Mutational analysis of a minibinder against ribosomal protein eS27

A lone arginine, carried on a loop beside strands rich in phenylalanine and valine, marks the site studied here on the small ribosomal subunit protein eS27 of Thermoplasma volcanium. An 86-residue helical minibinder was modified in successive trials, each judged against the best design so far, termed the reference. Every structure and outcome described here was computed, and none was measured.

Target sequence: MSEVKFVKPKNVSGHFLKIKCKDCGNVQVVFARPSSVVTCNICGATIAKPTGGVLETSGEVIESL

Starting binder sequence: SPEDEAFARRVDATIDELAGDIRYLRRQGKDVTIASQALQQFKINAADFKKMSPAKKAEHKEDLNRMADFIRKQIAKAAAAPPLGG

Predicted structure:
Amino acid sequence: MSEVKFVKPKNVSGHFLKIKCKDCGNVQVVFARPSSVVTCNICGATIAKPTGGVLETSGEVIESL
Amino acid sequence: SPEDEAFARRVDATIDELAGDIRYLRRQGKDVTIASQALQQFKINAADFKKMSPAKKAEHKEDLNRMADFIRKQIAKAAAAPPLGG
Repeated sequence: MSEVKFVKPKNVSGHFLKIKCKDCGNVQVVFARPSSVVTCNICGATIAKPTGGVLETSGEVIESL
Repeated sequence: SPEDEAFARRVDATIDELAGDIRYLRRQGKDVTIASQALQQFKINAADFKKMSPAKKAEHKEDLNRMADFIRKQIAKAAAAPPLGG
């Protein structure tokens, strides 16, 4: 079984991001500094966690918008 | 503080305005995916802002302003784009 890891992406701040959910492949717009947990709109998996600053994500950051 | 309460009221009014703009563009067949998902996040951060201490509120006003500005830009882009096929 693989473990879900949450990492802080580099060079993102004050931006919206496209993040690909690793569980189902859905690409979703997420604010780089969320105030609460962000879940995938399709499968409900947690894709981002707040840190008081830049998020930690379990997904693949595709694009900074 | 009265300033924080006024800011929160402006954020609530902004949410209503942006939601209306997105609904109109969606009815016109425009792609509002980015604007809609960004507004979803904006609503969540706005609700959390109202529960923050005054010190935290001061820190997070810029984030809310940036989110609103981004959504307005995405609405403008969607409005200028051709409708989705169909």

Two binder helices formed the starting interface. On helix 2, I34 and Q37 lay against target V29 and A38 against target F16, while Q37 and Q41 hydrogen-bonded to the target backbone, and N45 and D48 to target S35. On helix 3, D63 paired with the target's arginine, R33, and M67 and F70 between them covered target F16, F31 and L65.

The first trial, D48N/R66I, altered an aspartate bonded to target S35 and an arginine that grazed target G14. The variant was inferior by the score. N48 bonded to target S35 and S36 and I66 met target H15, but packing was lost between I34 and target V29 and between D63 and target R33. Neither mutation could be blamed individually.

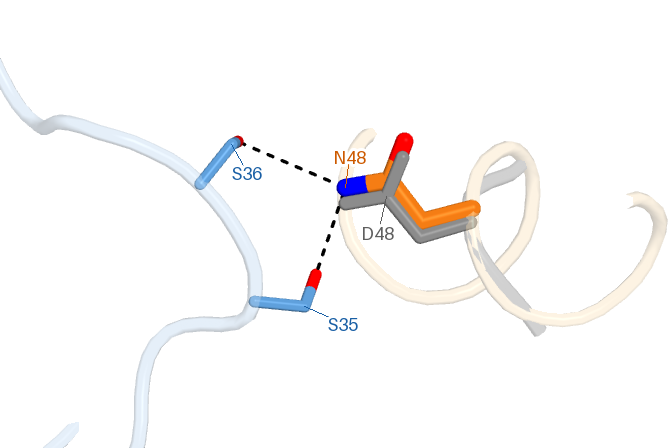
D48N beside target S35 and S36, with the old side chain in gray, the new one in orange and target residues in blue. These views use one predicted model apiece and draw its polar contacts as dashes; the text follows the consensus of the predictions, so the two can differ.

M67W replaced the methionine resting on target F16 and F31. Computed binding went down sharply. No reliable pose emerged, suggesting that a rigid indole could not fit where the flexible methionine had lain.

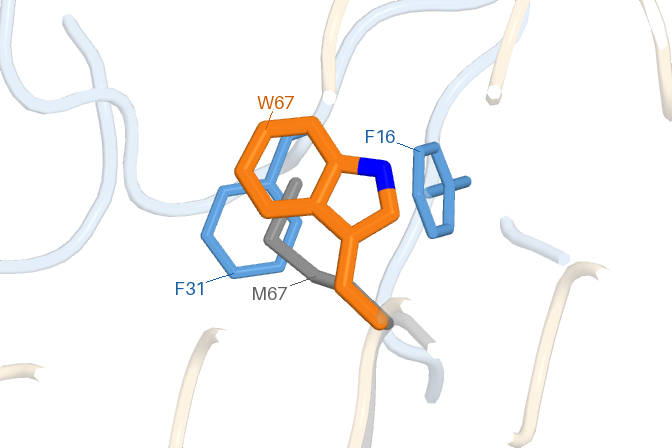
M67W with target F16 and F31.

Next, A38Y enlarged the alanine facing target F16. This was predicted to be strongly deleterious. The model could not place the binder with confidence, probably because the helix approached the target too closely here to admit a ring.

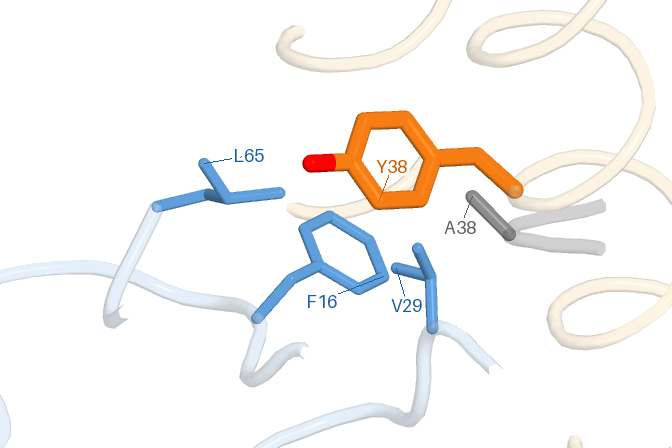
A38Y with target F16, V29 and L65.

D4N/R66I combined a change on helix 1, where D4 had no stable target contact, with replacement of the arginine near target G14. The pair outperformed the starting design in silico and became the reference. N4 also lacked a stable contact, whereas I66 rested against target H15. That packing was a plausible source of the gain, although an effect of removing the charge at position 4 could not be excluded.

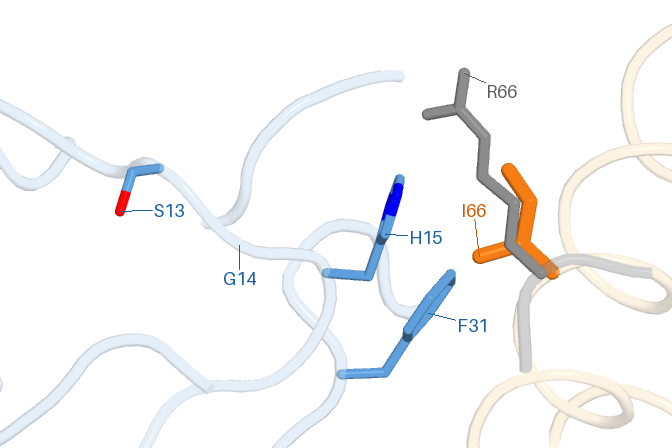
R66I with target S13, G14, H15 and F31.

Q37W/Q40L exchanged two glutamines, hydrogen-bonded respectively to the backbone of target V29 and to target N41. By the model, this variant was far less likely to bind. W37 lay across target Q28, V29 and N41, L40 found no lasting partner, and binder Q41 lost its bond to the backbone of target F31. Added nonpolar surface apparently did not repay the lost hydrogen bonds.

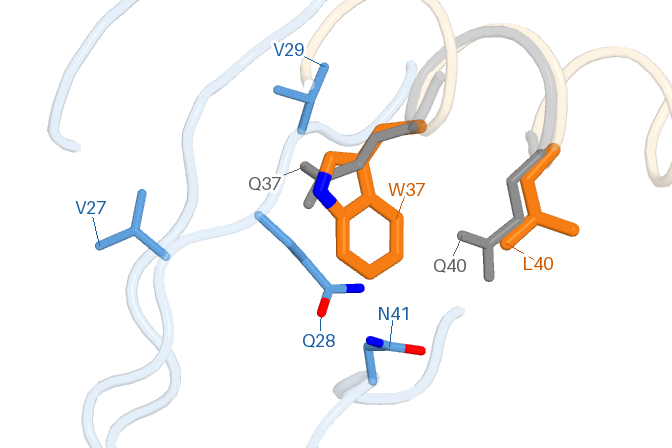
Q37W/Q40L with target V27, Q28, V29 and N41.

F70Y added a hydroxyl to the ring covering target F16 and L65. Computed binding went down. Y70 kept both partners, but I34 lost target V29 and L65, and Q41 lost its backbone bond to target F31. Accommodating a polar group in this nonpolar patch may have shifted helix 2.

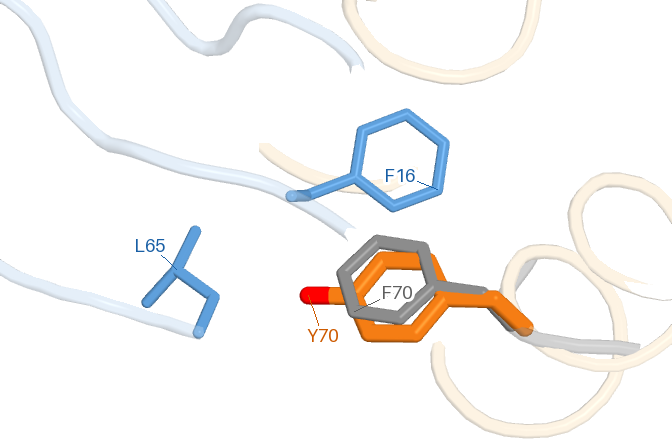
F70Y with target F16 and L65.

In Q37V/D63W, the residues replaced were the glutamine bonded to the backbone of target V29 and the aspartate paired with target R33. The design was far inferior by the score. V37 still touched target V29, and W63 target F31 and R33, but neither could reproduce its predecessor's polar interaction. Either loss may have been responsible.

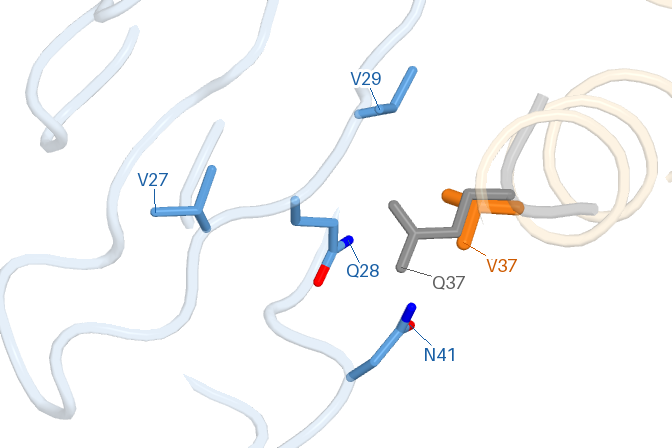
Q37V with target V27, Q28, V29 and N41.

N45H/I66A changed an asparagine bonded to target S35 and the isoleucine on target H15. It was predicted to be slightly beneficial and was adopted as the reference. H45 retained the hydrogen bond while packing against target F31 and S35, and A66 still reached target H15. The ring's added contact may have offset the loss of Q41's bond to target F31 and its packing against target V38, though the two mutations were not separated.

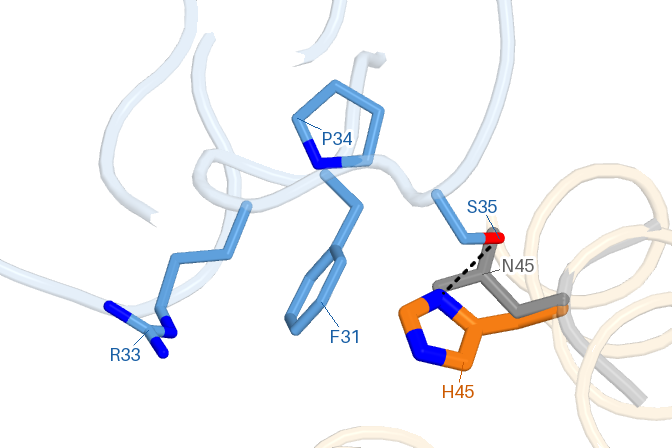
N45H with target F31, R33, P34 and S35.

H60R was made at a helix 3 position without a persistent target contact. It underperformed in silico. R60 bonded to the backbone of target R33, but this brought two positive side chains together, and their repulsion probably outweighed the new bond.

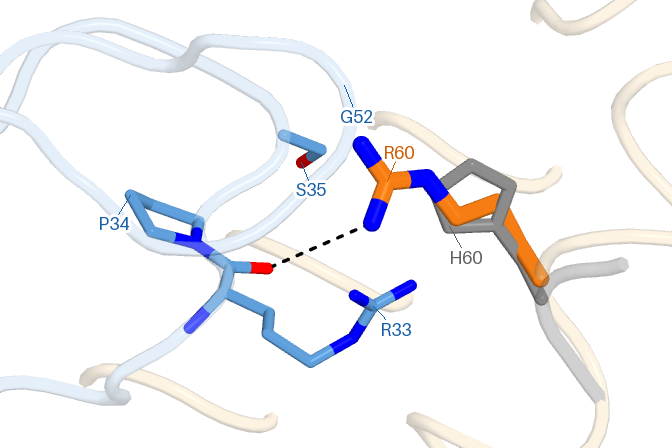
H60R with target R33, P34, S35 and G52.

A38I/D63W enlarged both the alanine on target F16 and the aspartate bridging to target R33. Computed binding dropped steeply. I38 reached target F16 and V29, while binder Q37 lost its hold on V29; W63 lay on target F31 and R33 without a salt bridge. Crowding at the strand and loss of the charge pair were both possible causes.

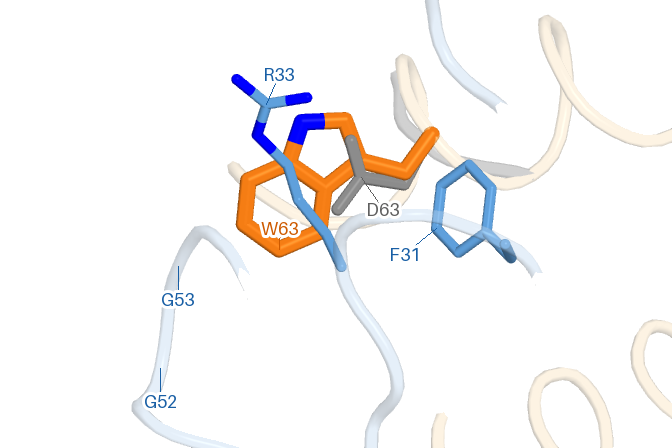
D63W with target F31, R33, G52 and G53.

H45Q replaced the histidine contacting target F31 and S35. The mutation was predicted to be neutral and was not retained. Q45 kept those contacts, reached target P34 and added backbone bonds to target R33 and S35. Extra hydrogen bonds thus brought no evident gain, perhaps because burying polar groups also costs their bonds to water.

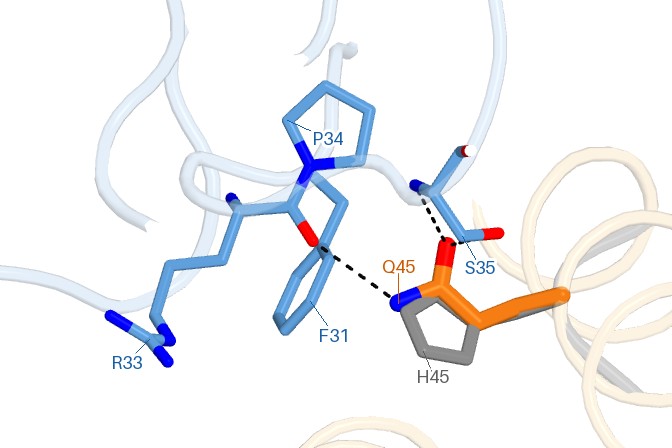
H45Q with target F31, R33, P34 and S35.

D48N was then tested alone, on an aspartate that now bonded to target S35 and S36. Computed binding was essentially unchanged, and the reference stood. N48 bonded to both serines, implying that hydrogen bonding here did not require a charge.

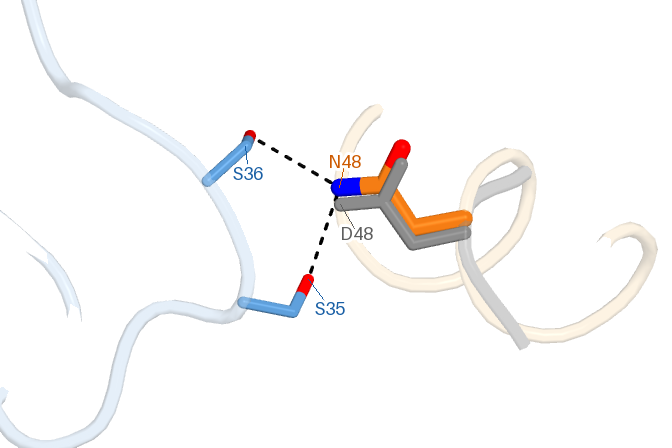
D48N with target S35 and S36.

Q41V/D63F altered a glutamine by now only skimming target F16, V29 to F31 and V38, together with the partner of target R33. The pair underperformed severely in silico. V41 settled against target F16 and F31, and F63 against target F31 and R33. As in both D63W variants, a large decline accompanied removal of the salt bridge, though always alongside a second mutation.

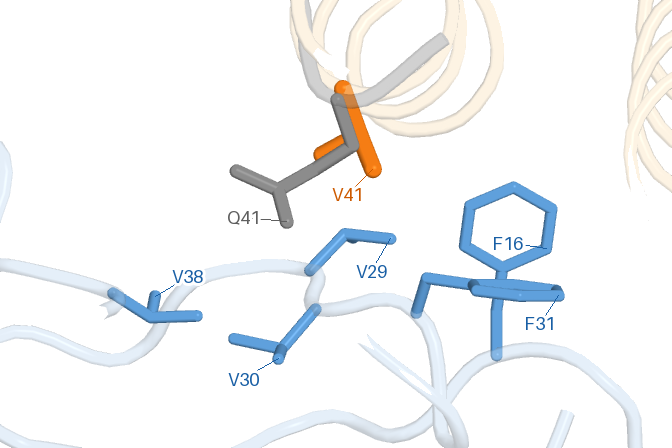
Q41V with target F16, V29, V30, F31 and V38.

Q37F/Q41I replaced that same loosely engaged glutamine and the one bonded to the backbone of target V29. The model rated the design much less likely to bind. F37 touched target V29 and I41 target F16, V29 and V30, but several neighbouring contacts lapsed. Neither side chain could hydrogen-bond to the strand, a deficit that a new salt bridge from binder E59 to target R33 seemingly could not cover.

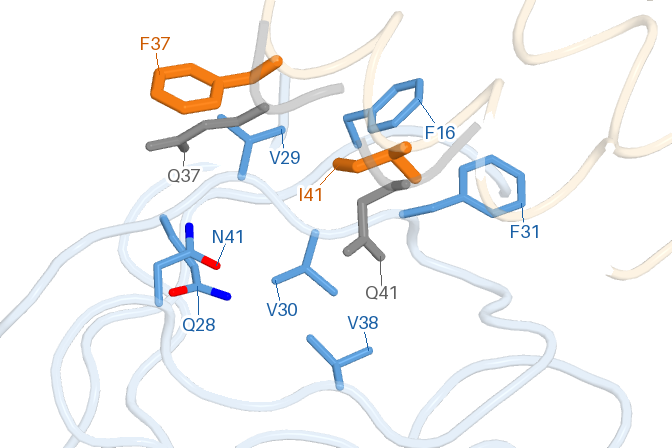
Q37F/Q41I with target F16, Q28, V29, V30 and F31.

A58R introduced a charge on helix 3 in place of an alanine with no stable target contact. It was neither superior nor inferior by the score and was set aside. R58 likewise did not engage the target, which presumably explained the indifference.

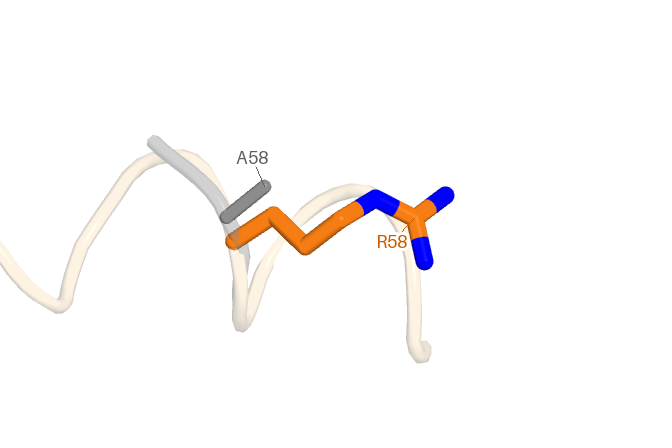
A58R, with no target residue near enough to be drawn.

M52L changed a loop methionine that only brushed target S35. The substitution was predicted to be deleterious. L52 made no lasting contact, and so small a difference at the interface did not explain the result.

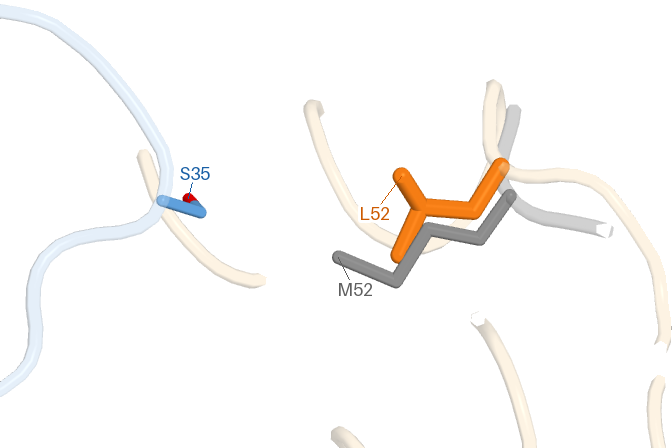
M52L with target S35.

Q41N shortened by one methylene the glutamine lying loosely over target F16, V29 to F31 and V38. Computed binding went up, and this design became the reference. Binder N41 packed against target F16, V30 and F31 and hydrogen-bonded to the backbone of both V29 and F31. The shorter side chain appeared to hold its amide, both a donor and an acceptor, at a suitable distance to pair with the strand.

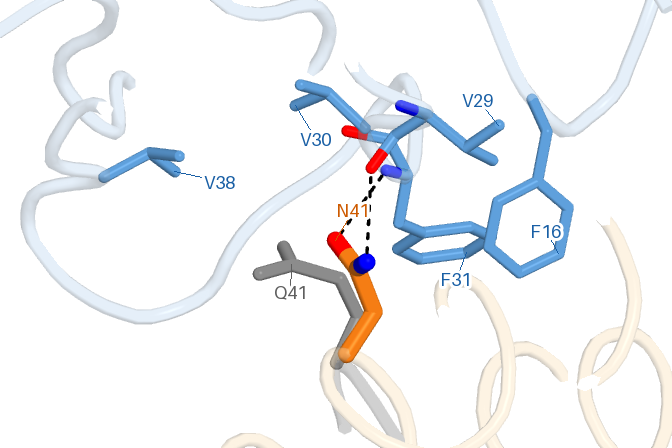
Q41N with target F16, V29, V30, F31 and V38.

N41F/H45M put nonpolar residues in place of this strand-bonded asparagine and the histidine contacting target F31, P34 and S35. The variant was far inferior by the score. No dependable complex was obtained; the bulk of F41 and the loss of hydrogen bonds at both positions were likely contributors.

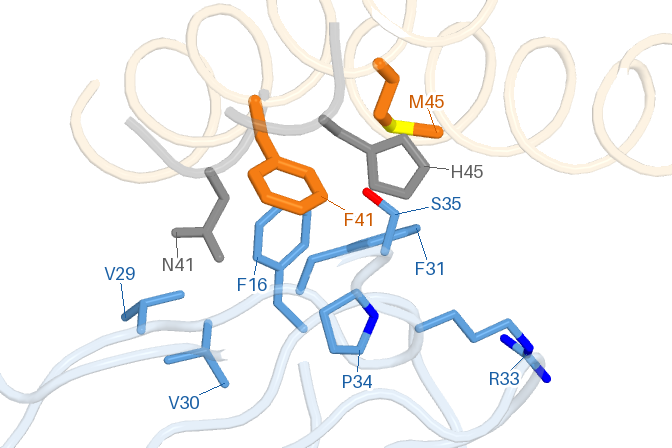
N41F/H45M with target F16, V29 to F31 and R33 to S35.

The best design overall was therefore the one produced by Q41N, which carried D4N/Q41N/N45H/R66A relative to the start. It far outperformed the starting design in silico, and its interface was predicted with confidence.

Final binder sequence: SPENEAFARRVDATIDELAGDIRYLRRQGKDVTIASQALQNFKIHAADFKKMSPAKKAEHKEDLNAMADFIRKQIAKAAAAPPLGG

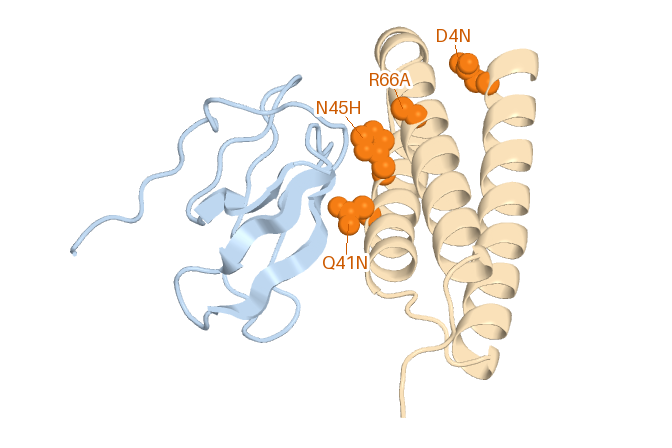
The final complex, with the target in pale blue, the binder in pale orange and side chains differing from the start as orange spheres.

Taken together, the predictions favored a binder that met the target's V29 to F31 backbone with amides: glutamine at position 37 and asparagine at 41, with Q40 bonding to target N41 nearby. Against target F16, F31 and L65, they favored a small A38, a flexible M67 and a nonpolar F70, with I34 covering target V29. The target's S35 loop accepted histidine or glutamine at binder position 45 and aspartate or asparagine at 48, and alanine at 66 sufficed to reach target H15. Target R33 appeared best served by aspartate at 63, with no competing arginine at 60. The predictions disfavored large rings at 38 and 67, a hydroxyl at 70, leucine at 52, and every combination tried that made position 37, 41 or 63 hydrophobic.